# A nanobody against a Roadblock/LAMTOR2 domain

A lysine surrounded by hydrogen-bonding partners marks this site on a Roadblock/LAMTOR2 domain-containing protein from Nitrososphaera sp. Nearby lie a strand rich in leucine and alanine and a helix bearing a glutamate. All structures and effects described here come from comparing computed models, not from measurement.

Target sequence: MDYSRLCEEISQIRDVIAAFVVDKGLLVALAAKPGAQAPDKERLFKILLQIHIMASIPKTNEDFAGPTEYVILQHSNMRVTIIHIGPDQELGIVSAEKPEPSAIIERAKALLRKG

Starting nanobody: QVQLVESGGGLVQAGGSLRLSCAASGRTDNVYAMGWFRQAPGKEREIVGAIHLVVPRTYYADSVRGRVTISRDYAQNTVYLQMNSLKPEDTAVYYCAASQSINSRYFPLESAYNYWGQGTQVTVSS

Backbone model:
């Protein structure tokens, strides 16, 4: 797979800021949307550390829950999606969209406000 | 904004070796690739090799593959071009260049490079 081409194509999707592939803990491809504000190298290192942590945590439950398909970290103005694409291989997608929350999340937030 | 200073050029006999250095200064936190280009008299500038500073990948032009190695000093924002088995055809002005494009697809392409050094002369004698 040409991961640099894949990342470039993903970075062109509406609301996507950047895409990257990590293989065995090493960054092997990276692209950002043209015109998007790219993070500096220090920020990129912190993101890669977060990806390593997020990729390893769900493995402890896979004998119970089945293989992990993806992990989503939703900030108020940005989403990071980690997709397992092979053994020790992850695709990361950074998007600036604020997707509609699921009905479960909206319901839970409404219940929290009553408490 | 980014300043590039090449060093290490000079006169060398055919079959010899030479190491070029390129020190980057200024706003280097957003420099994601550095490359070496050369221009011989009467010829167009061509890529020699490039390195992406975040994705650990290098590129070498076919004309120099196996004879050159590009490396970096992470602490000093410096990139090196080691050239071995030099030929008279390698005589050229060698330019260091830097790219602020983060995309790992484009670092081998001259069009991705925004900042250029003044060049250093390499002359290979017979």
């Amino acid at each position: 797979m040409d991961y640099s081409r894949l990342c470039e194509e993903i970075s062109q999707i509406r609301d996507v800021i950047a895409a990257f592939v990590v293989d065995k803990g090493l960054l092997v491809a990276l692209a950002a949307k043209p015109g998007a504000q790219a993070p500096d190298k220090e920020r990129l290192f912190k993101i890669l550390l977060q990806i390593h942590i997020m990729a390893s945590i769900p493995k402890t439950n896979e004998d119970f829950a089945g293989p992990t398909e993806y992990v989503i970290l939703q900030h108020s103005n940005m989403r990071v999606t980690i997709i397992h694409i092979g053994p020790d291989q992850e695709l990361g997608i950074v998007s600036a969209e604020k997707p509609e929350p699921s009905a479960i999340i909206e319901r839970a937030k409404a219940l929290l406000r009553k408490g | 904004q980014v300043q590039l200073v090449e060093s290490g050029g000079g006169l060398v006999q055919a079959g010899g070796s030479l190491r070029l250095s390129c020190a980057a200064s200024g706003r280097t936190d957003n420099v994601y690739a550095m490359g070496w280009f050369r221009q011989a008299p009467g010829k167009e500038r061509e890529i020699v090799g490039a390195i992406h500073l975040v994705v650990p990948r290098t590129y070498y032009a076919d004309s120099v593959r196996g004879r050159v190695t590009i490396s970096r000093d992470y602490a000093q924002n410096t990139v090196y071009l080691q050239m071995n088995s030099l030929k008279p055809e390698d005589t050229a002005v060698y330019y260091c260049a830097a790219s602020q494009s983060i995309n790992s697809r484009y670092f081998p392409l001259e069009s991705a490079y925004n900042y250029w050094g003044q060049g250093t002369q390499v002359t290979v004698s017979s």

Numbering is sequential along each chain rather than following an antibody scheme. The nanobody's CDR1 gathers around that lysine, target K41, and the preceding loop at P39 and D40. CDR2 lies against the strand at L27 to A29 and reaches helical L44. CDR3 follows the strand through L30 to A32 and meets the helix carrying S4, R5 and E8.

Every mutation is in the nanobody. Each variant is compared with the parent, the best design up to that point, and replaces it only by improving on it.

## I102L/S104A

In CDR3, I102 rests against target L30, A32, A38 and L44. S104 touches A29 and hydrogen-bonds to target S4 and the L30 backbone. With I102L/S104A in place, the binder is predicted to underperform the parent.

The variant has no reliably modelled position on the target. Leucine branches differently from isoleucine and alanine lacks serine's hydroxyl, so either altered fit or lost hydrogen bonding could be responsible.

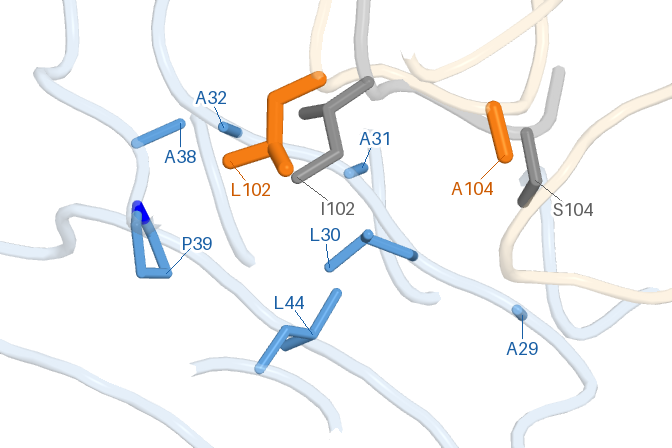
I102L/S104A near target A29 to A32, A38 and L44, with old side chains in gray, new ones in orange and target residues in blue. Dashes in these pictures mark polar contacts in a single prediction; a bond that most other predictions lack is treated as absent in the text.

## N30Y

N30 in CDR1 only grazes target D40 and K41. The predicted grip of the N30Y variant tightens, and it becomes the parent.

Y30 lies against D40, while the binder's Y32 gains contact with L44. The broad ring probably covers loop surface that asparagine leaves unused.

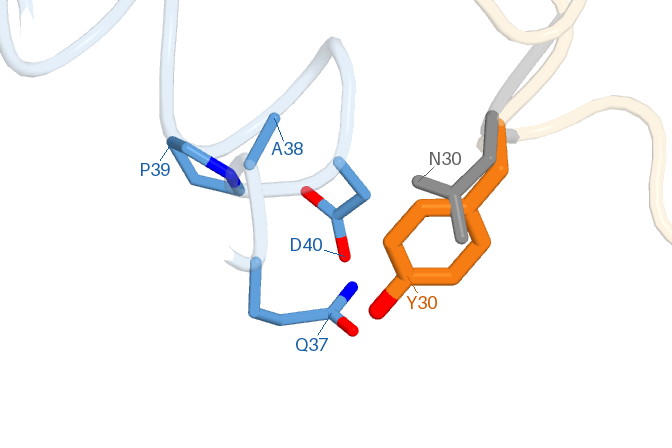
N30Y beside target Q37, A38, P39 and D40.

## I102E/R105W

I102 sits against target L30, A32 and L44. R105 lies along S4, R5 and E8, forming a salt bridge with E8 but approaching the like charge of R5. What I102E/R105W produces is much weaker predicted binding.

No dependable complex emerges. A carboxylate among nonpolar side chains is likely to be costly, though the bulky tryptophan may also contribute.

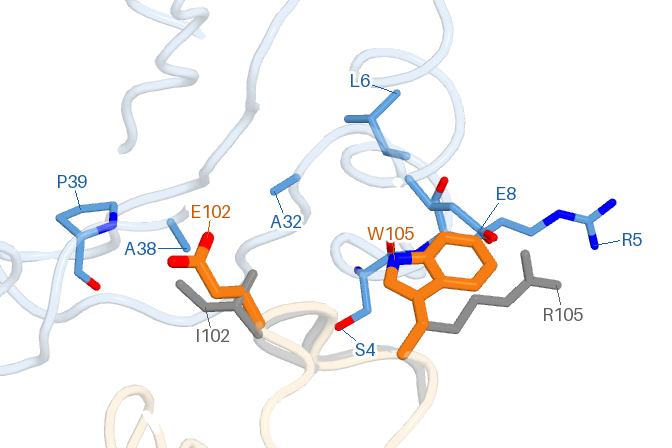
I102E/R105W laid onto the parent's pose, near target S4, R5, E8, A32 and A38.

## F107I

F107 in CDR3 makes no persistent contact with the target. Swapped into the parent, F107I impairs modelled binding.

I107 also stays clear, but other contacts shift. The binder's I102 loses L44 and S104 loses a hydrogen bond to the L30 backbone, while Y32 gains A38 and R105 forms a salt bridge with target D2. The effect may pass through the shape of CDR3.

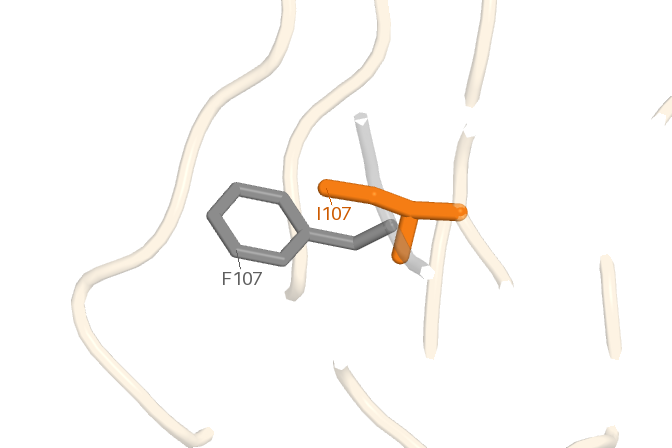
F107I, with no target residue close enough to draw.

## N103D

N103 touches target A31 and hydrogen-bonds to the backbone of A32. In the models, N103D seems to hurt binding.

D103 keeps both interactions, but the binder's S104 and R105 lose their contacts with target S4, and Y32 loses L44. The new negative charge may sit poorly near target E8 and unsettle the loop.

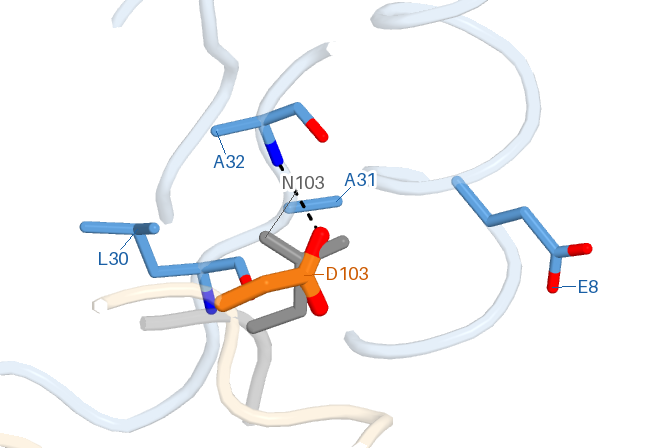
N103D beside target E8, L30, A31 and A32.

## V31H/Y32G

The backbone of V31 hydrogen-bonds to target K41. Y32 lies against K41 and L44 and hydrogen-bonds to the P39 backbone. With V31H/Y32G in place, the binder is predicted to fall far short of the parent.

Its placement becomes uncertain. Glycine removes the whole ring and adds flexibility, a plausible cause, although histidine's share cannot be separated.

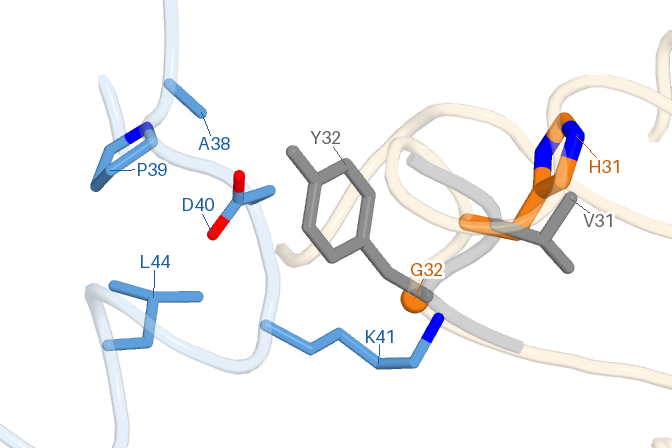
V31H/Y32G laid onto the parent's pose, near target A38 to K41 and L44.

## I102T

I102 occupies the nonpolar patch formed by target L30, A32 and L44. The predicted grip of the I102T variant loosens greatly.

This mutation alone leaves the binder without a trustworthy pose. Threonine keeps the beta branch but is shorter and polar, suggesting that the patch needs isoleucine's hydrocarbon bulk. The leucine and glutamate variants are consistent with a demand for both shape and nonpolar character.

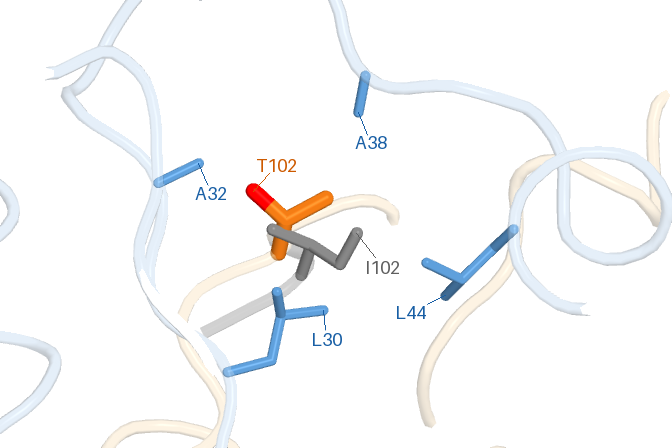
I102T among target L30, A32, A38 and L44.

## N103Q/S104A

N103 contacts target A31 and the A32 backbone, while S104 hydrogen-bonds to S4 and the L30 backbone. What N103Q/S104A produces is far weaker computed binding.

The models settle on no convincing arrangement. Glutamine may carry its amide too far for the strand, and alanine offers no side-chain hydrogen bond. Both unfavorable variants containing S104A have another mutation, so its own cost is unknown.

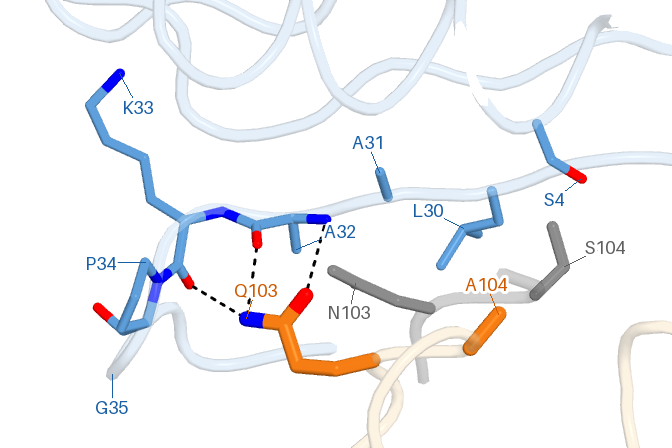
N103Q/S104A near target S4 and L30 to G35.

## N103K/S104N

These mutations replace the same short polar pair, which links CDR3 to target S4 and L30 to A32. Introduced into the parent, N103K/S104N severely impairs predicted binding.

The binding geometry is unresolved. Both replacements are polar but larger, so polarity alone seems insufficient against this strand. Either could be at fault.

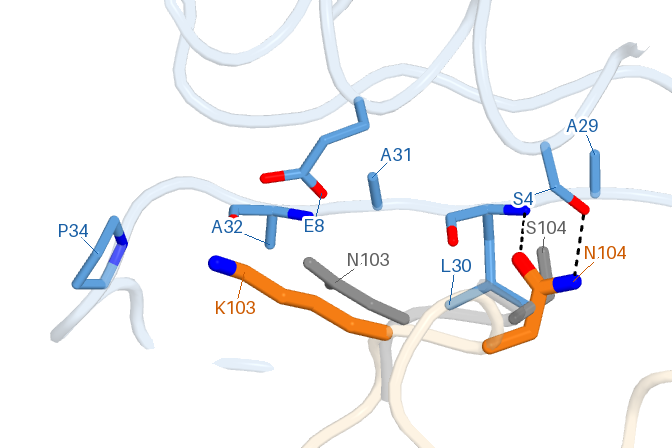
N103K/S104N near target S4, E8 and A29 to A32.

## Y106L

Y106 leans on target E8 and hydrogen-bonds to it. Y106L seems not to matter for predicted binding, and the parent stays.

L106 scarcely reaches E8, while the binder's V54 gains contact with F45. The tyrosine's hydrogen bond may be worth little in competition with water, or the new contact may offset its loss.

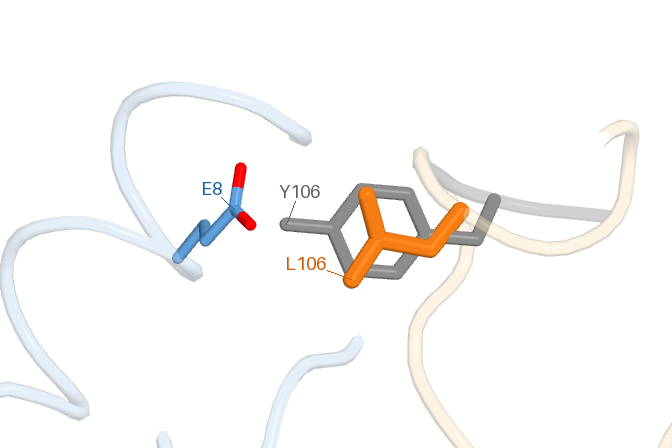
Y106L beside target E8.

## Y32L/R105N

Y32 contacts target P39, K41 and L44, and R105 contacts S4, R5 and E8. With Y32L/R105N in place, the binder is expected to bind far less well than the parent.

No reliable pose is found. Leucine cannot make tyrosine's hydrogen bond, and asparagine offers less surface to the helix than arginine. This echoes the variant containing Y32G, but neither isolates position 32.

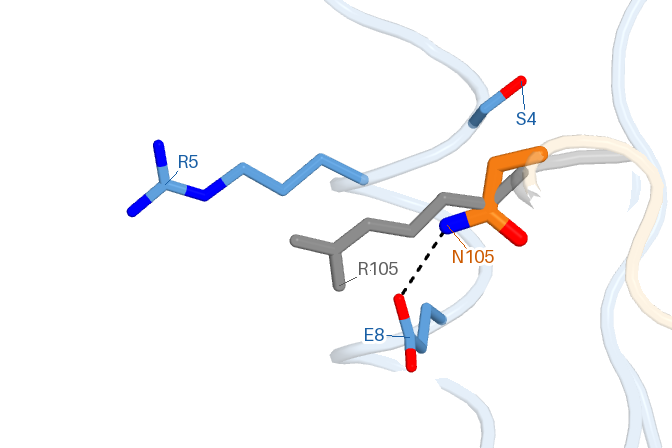
R105N beside target S4, R5 and E8.

## S104D/R105L

S104 hydrogen-bonds to target S4 and the L30 backbone, while R105 pairs with E8 close to the positive R5. The modelled grip of the S104D/R105L variant tightens, and both mutations are carried forward.

D104 preserves the hydrogen bonds and rests on A29. L105 still covers S4, R5 and E8, giving up both the salt bridge and the like-charge encounter. The binder's Y32 and I102 lose contact with L44. Relief of repulsion or a better fit at 104 could explain the gain; either way, the salt bridge is dispensable in this combination.

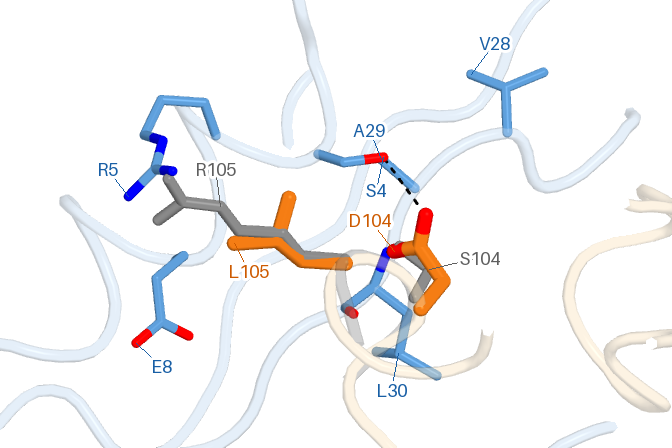
S104D/R105L near target S4, R5, E8 and V28 to L30.

## D29E/P56V

In CDR1, D29 makes a backbone hydrogen bond with target K41 and touches the like-charged D40. In CDR2, P56 just brushes L27. What D29E/P56V produces is tighter predicted binding, and this variant becomes the parent.

E29 keeps those contacts without the close approach of negative charges. V56 has the backbone NH that proline lacks, and its backbone now hydrogen-bonds with that of L27. The binder's V55 gains L30, although R57 loses a bond to the V28 backbone. Eased repulsion and better strand pairing are both plausible contributors.

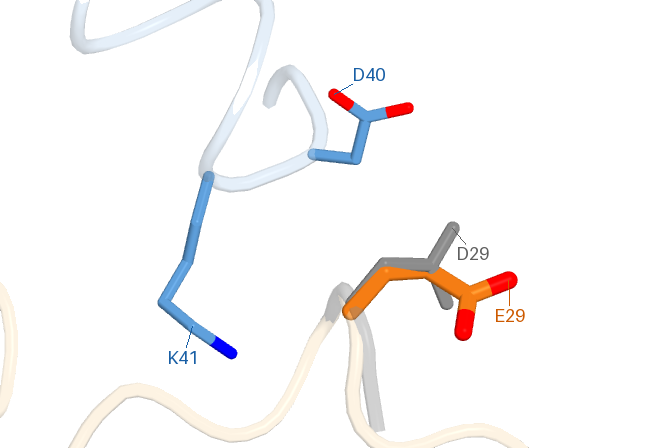
D29E beside target D40 and K41.

## V55P

V55 lies along target L27, V28, A29 and L30. Placed in the parent, V55P sharply impairs computed binding.

P55 touches the same residues, but the backbone bond between V56 and target L27 disappears. Gains by the binder's R57 at V28, I102 at A38 and N103 at A32 do not make up the difference. Proline probably bends CDR2 away from the geometry needed for strand pairing.

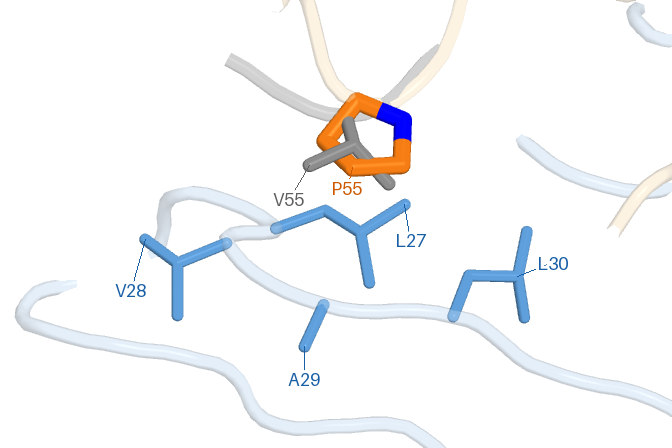
V55P against target L27 to L30.

## F107I in the current parent

F107 still has no lasting target contact, but the parent has since acquired S104D/R105L and D29E/P56V. Here F107I seems to help predicted binding, and it is kept.

I107 remains away from the target, and the contacts do not explain the gain. The reversal from the earlier result suggests that its effect depends on the surrounding sequence.

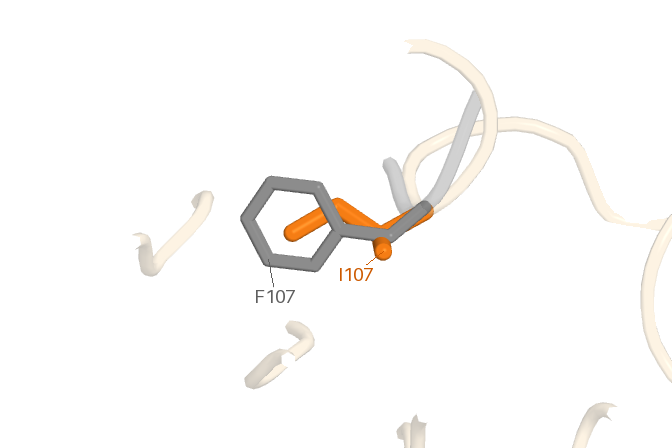
F107I, with no target residue within drawing range.

## T28P/D104E

The backbone of T28 hydrogen-bonds to target K41. D104 touches A29 and hydrogen-bonds to S4 and the L30 backbone. With T28P/D104E in place, the binder is predicted to underperform the parent by a wide margin.

P28 keeps its bond to K41. E104 retains S4 and a bond to the L30 backbone, but the backbone-to-backbone pairing with L30 is lost. The longer side chain may push CDR3 off the strand, though proline's constraint on CDR1 could also matter.

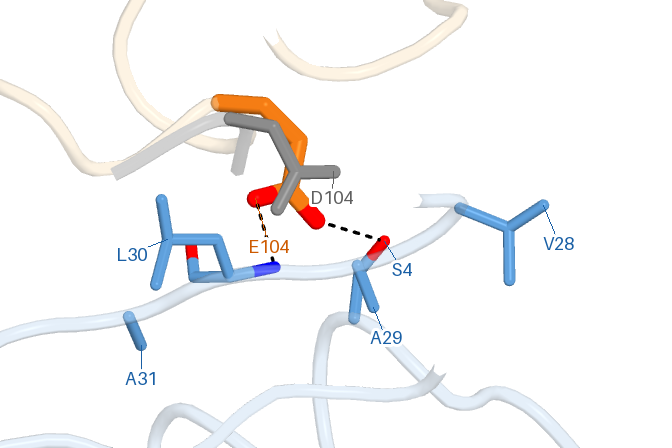
D104E near target S4 and V28 to A31.

## What the target wants

The best design combines D29E, N30Y, P56V, S104D, R105L and F107I. It has a confidently modelled interface and is predicted to bind far better than the starting nanobody.

Final sequence: QVQLVESGGGLVQAGGSLRLSCAASGRTEYVYAMGWFRQAPGKEREIVGAIHLVVVRTYYADSVRGRVTISRDYAQNTVYLQMNSLKPEDTAVYYCAASQSINDLYIPLESAYNYWGQGTQVTVSS

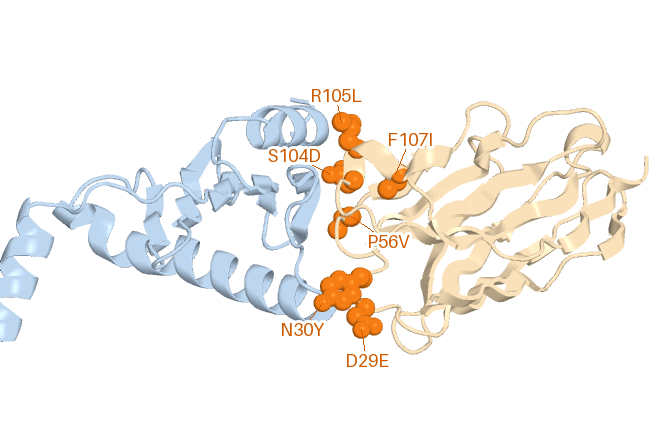
The final complex, with the target in pale blue, the binder in pale orange and side chains that differ from the start as orange spheres.

The predictions favor a binder whose backbone pairs with the target strand, from position 56 to L27 and from 104 to L30. Valines at 55 and 56 suit this geometry, as does a short hydrogen-bonding residue at 104, aspartate in the best design. Position 102 is best served by isoleucine against L30 and L44, and 103 by a compact, neutral asparagine.

Around target K41, the models favor keeping CDR1's backbone hydrogen bonds, with tyrosines at 30 and 32 covering the adjacent loop and glutamate at 29 beside D40. At the helix, leucine at 105 serves alongside D104 without a salt bridge, and 106 tolerates tyrosine or leucine. The preference at 107 depends on context.

The predictions discourage polar residues at 102, aspartate at 103 and proline at 55. Less certainly, because the mutations came in pairs, they also weigh against removing the ring at 32, placing alanine or a long side chain at 104, and lengthening the side chain at 103.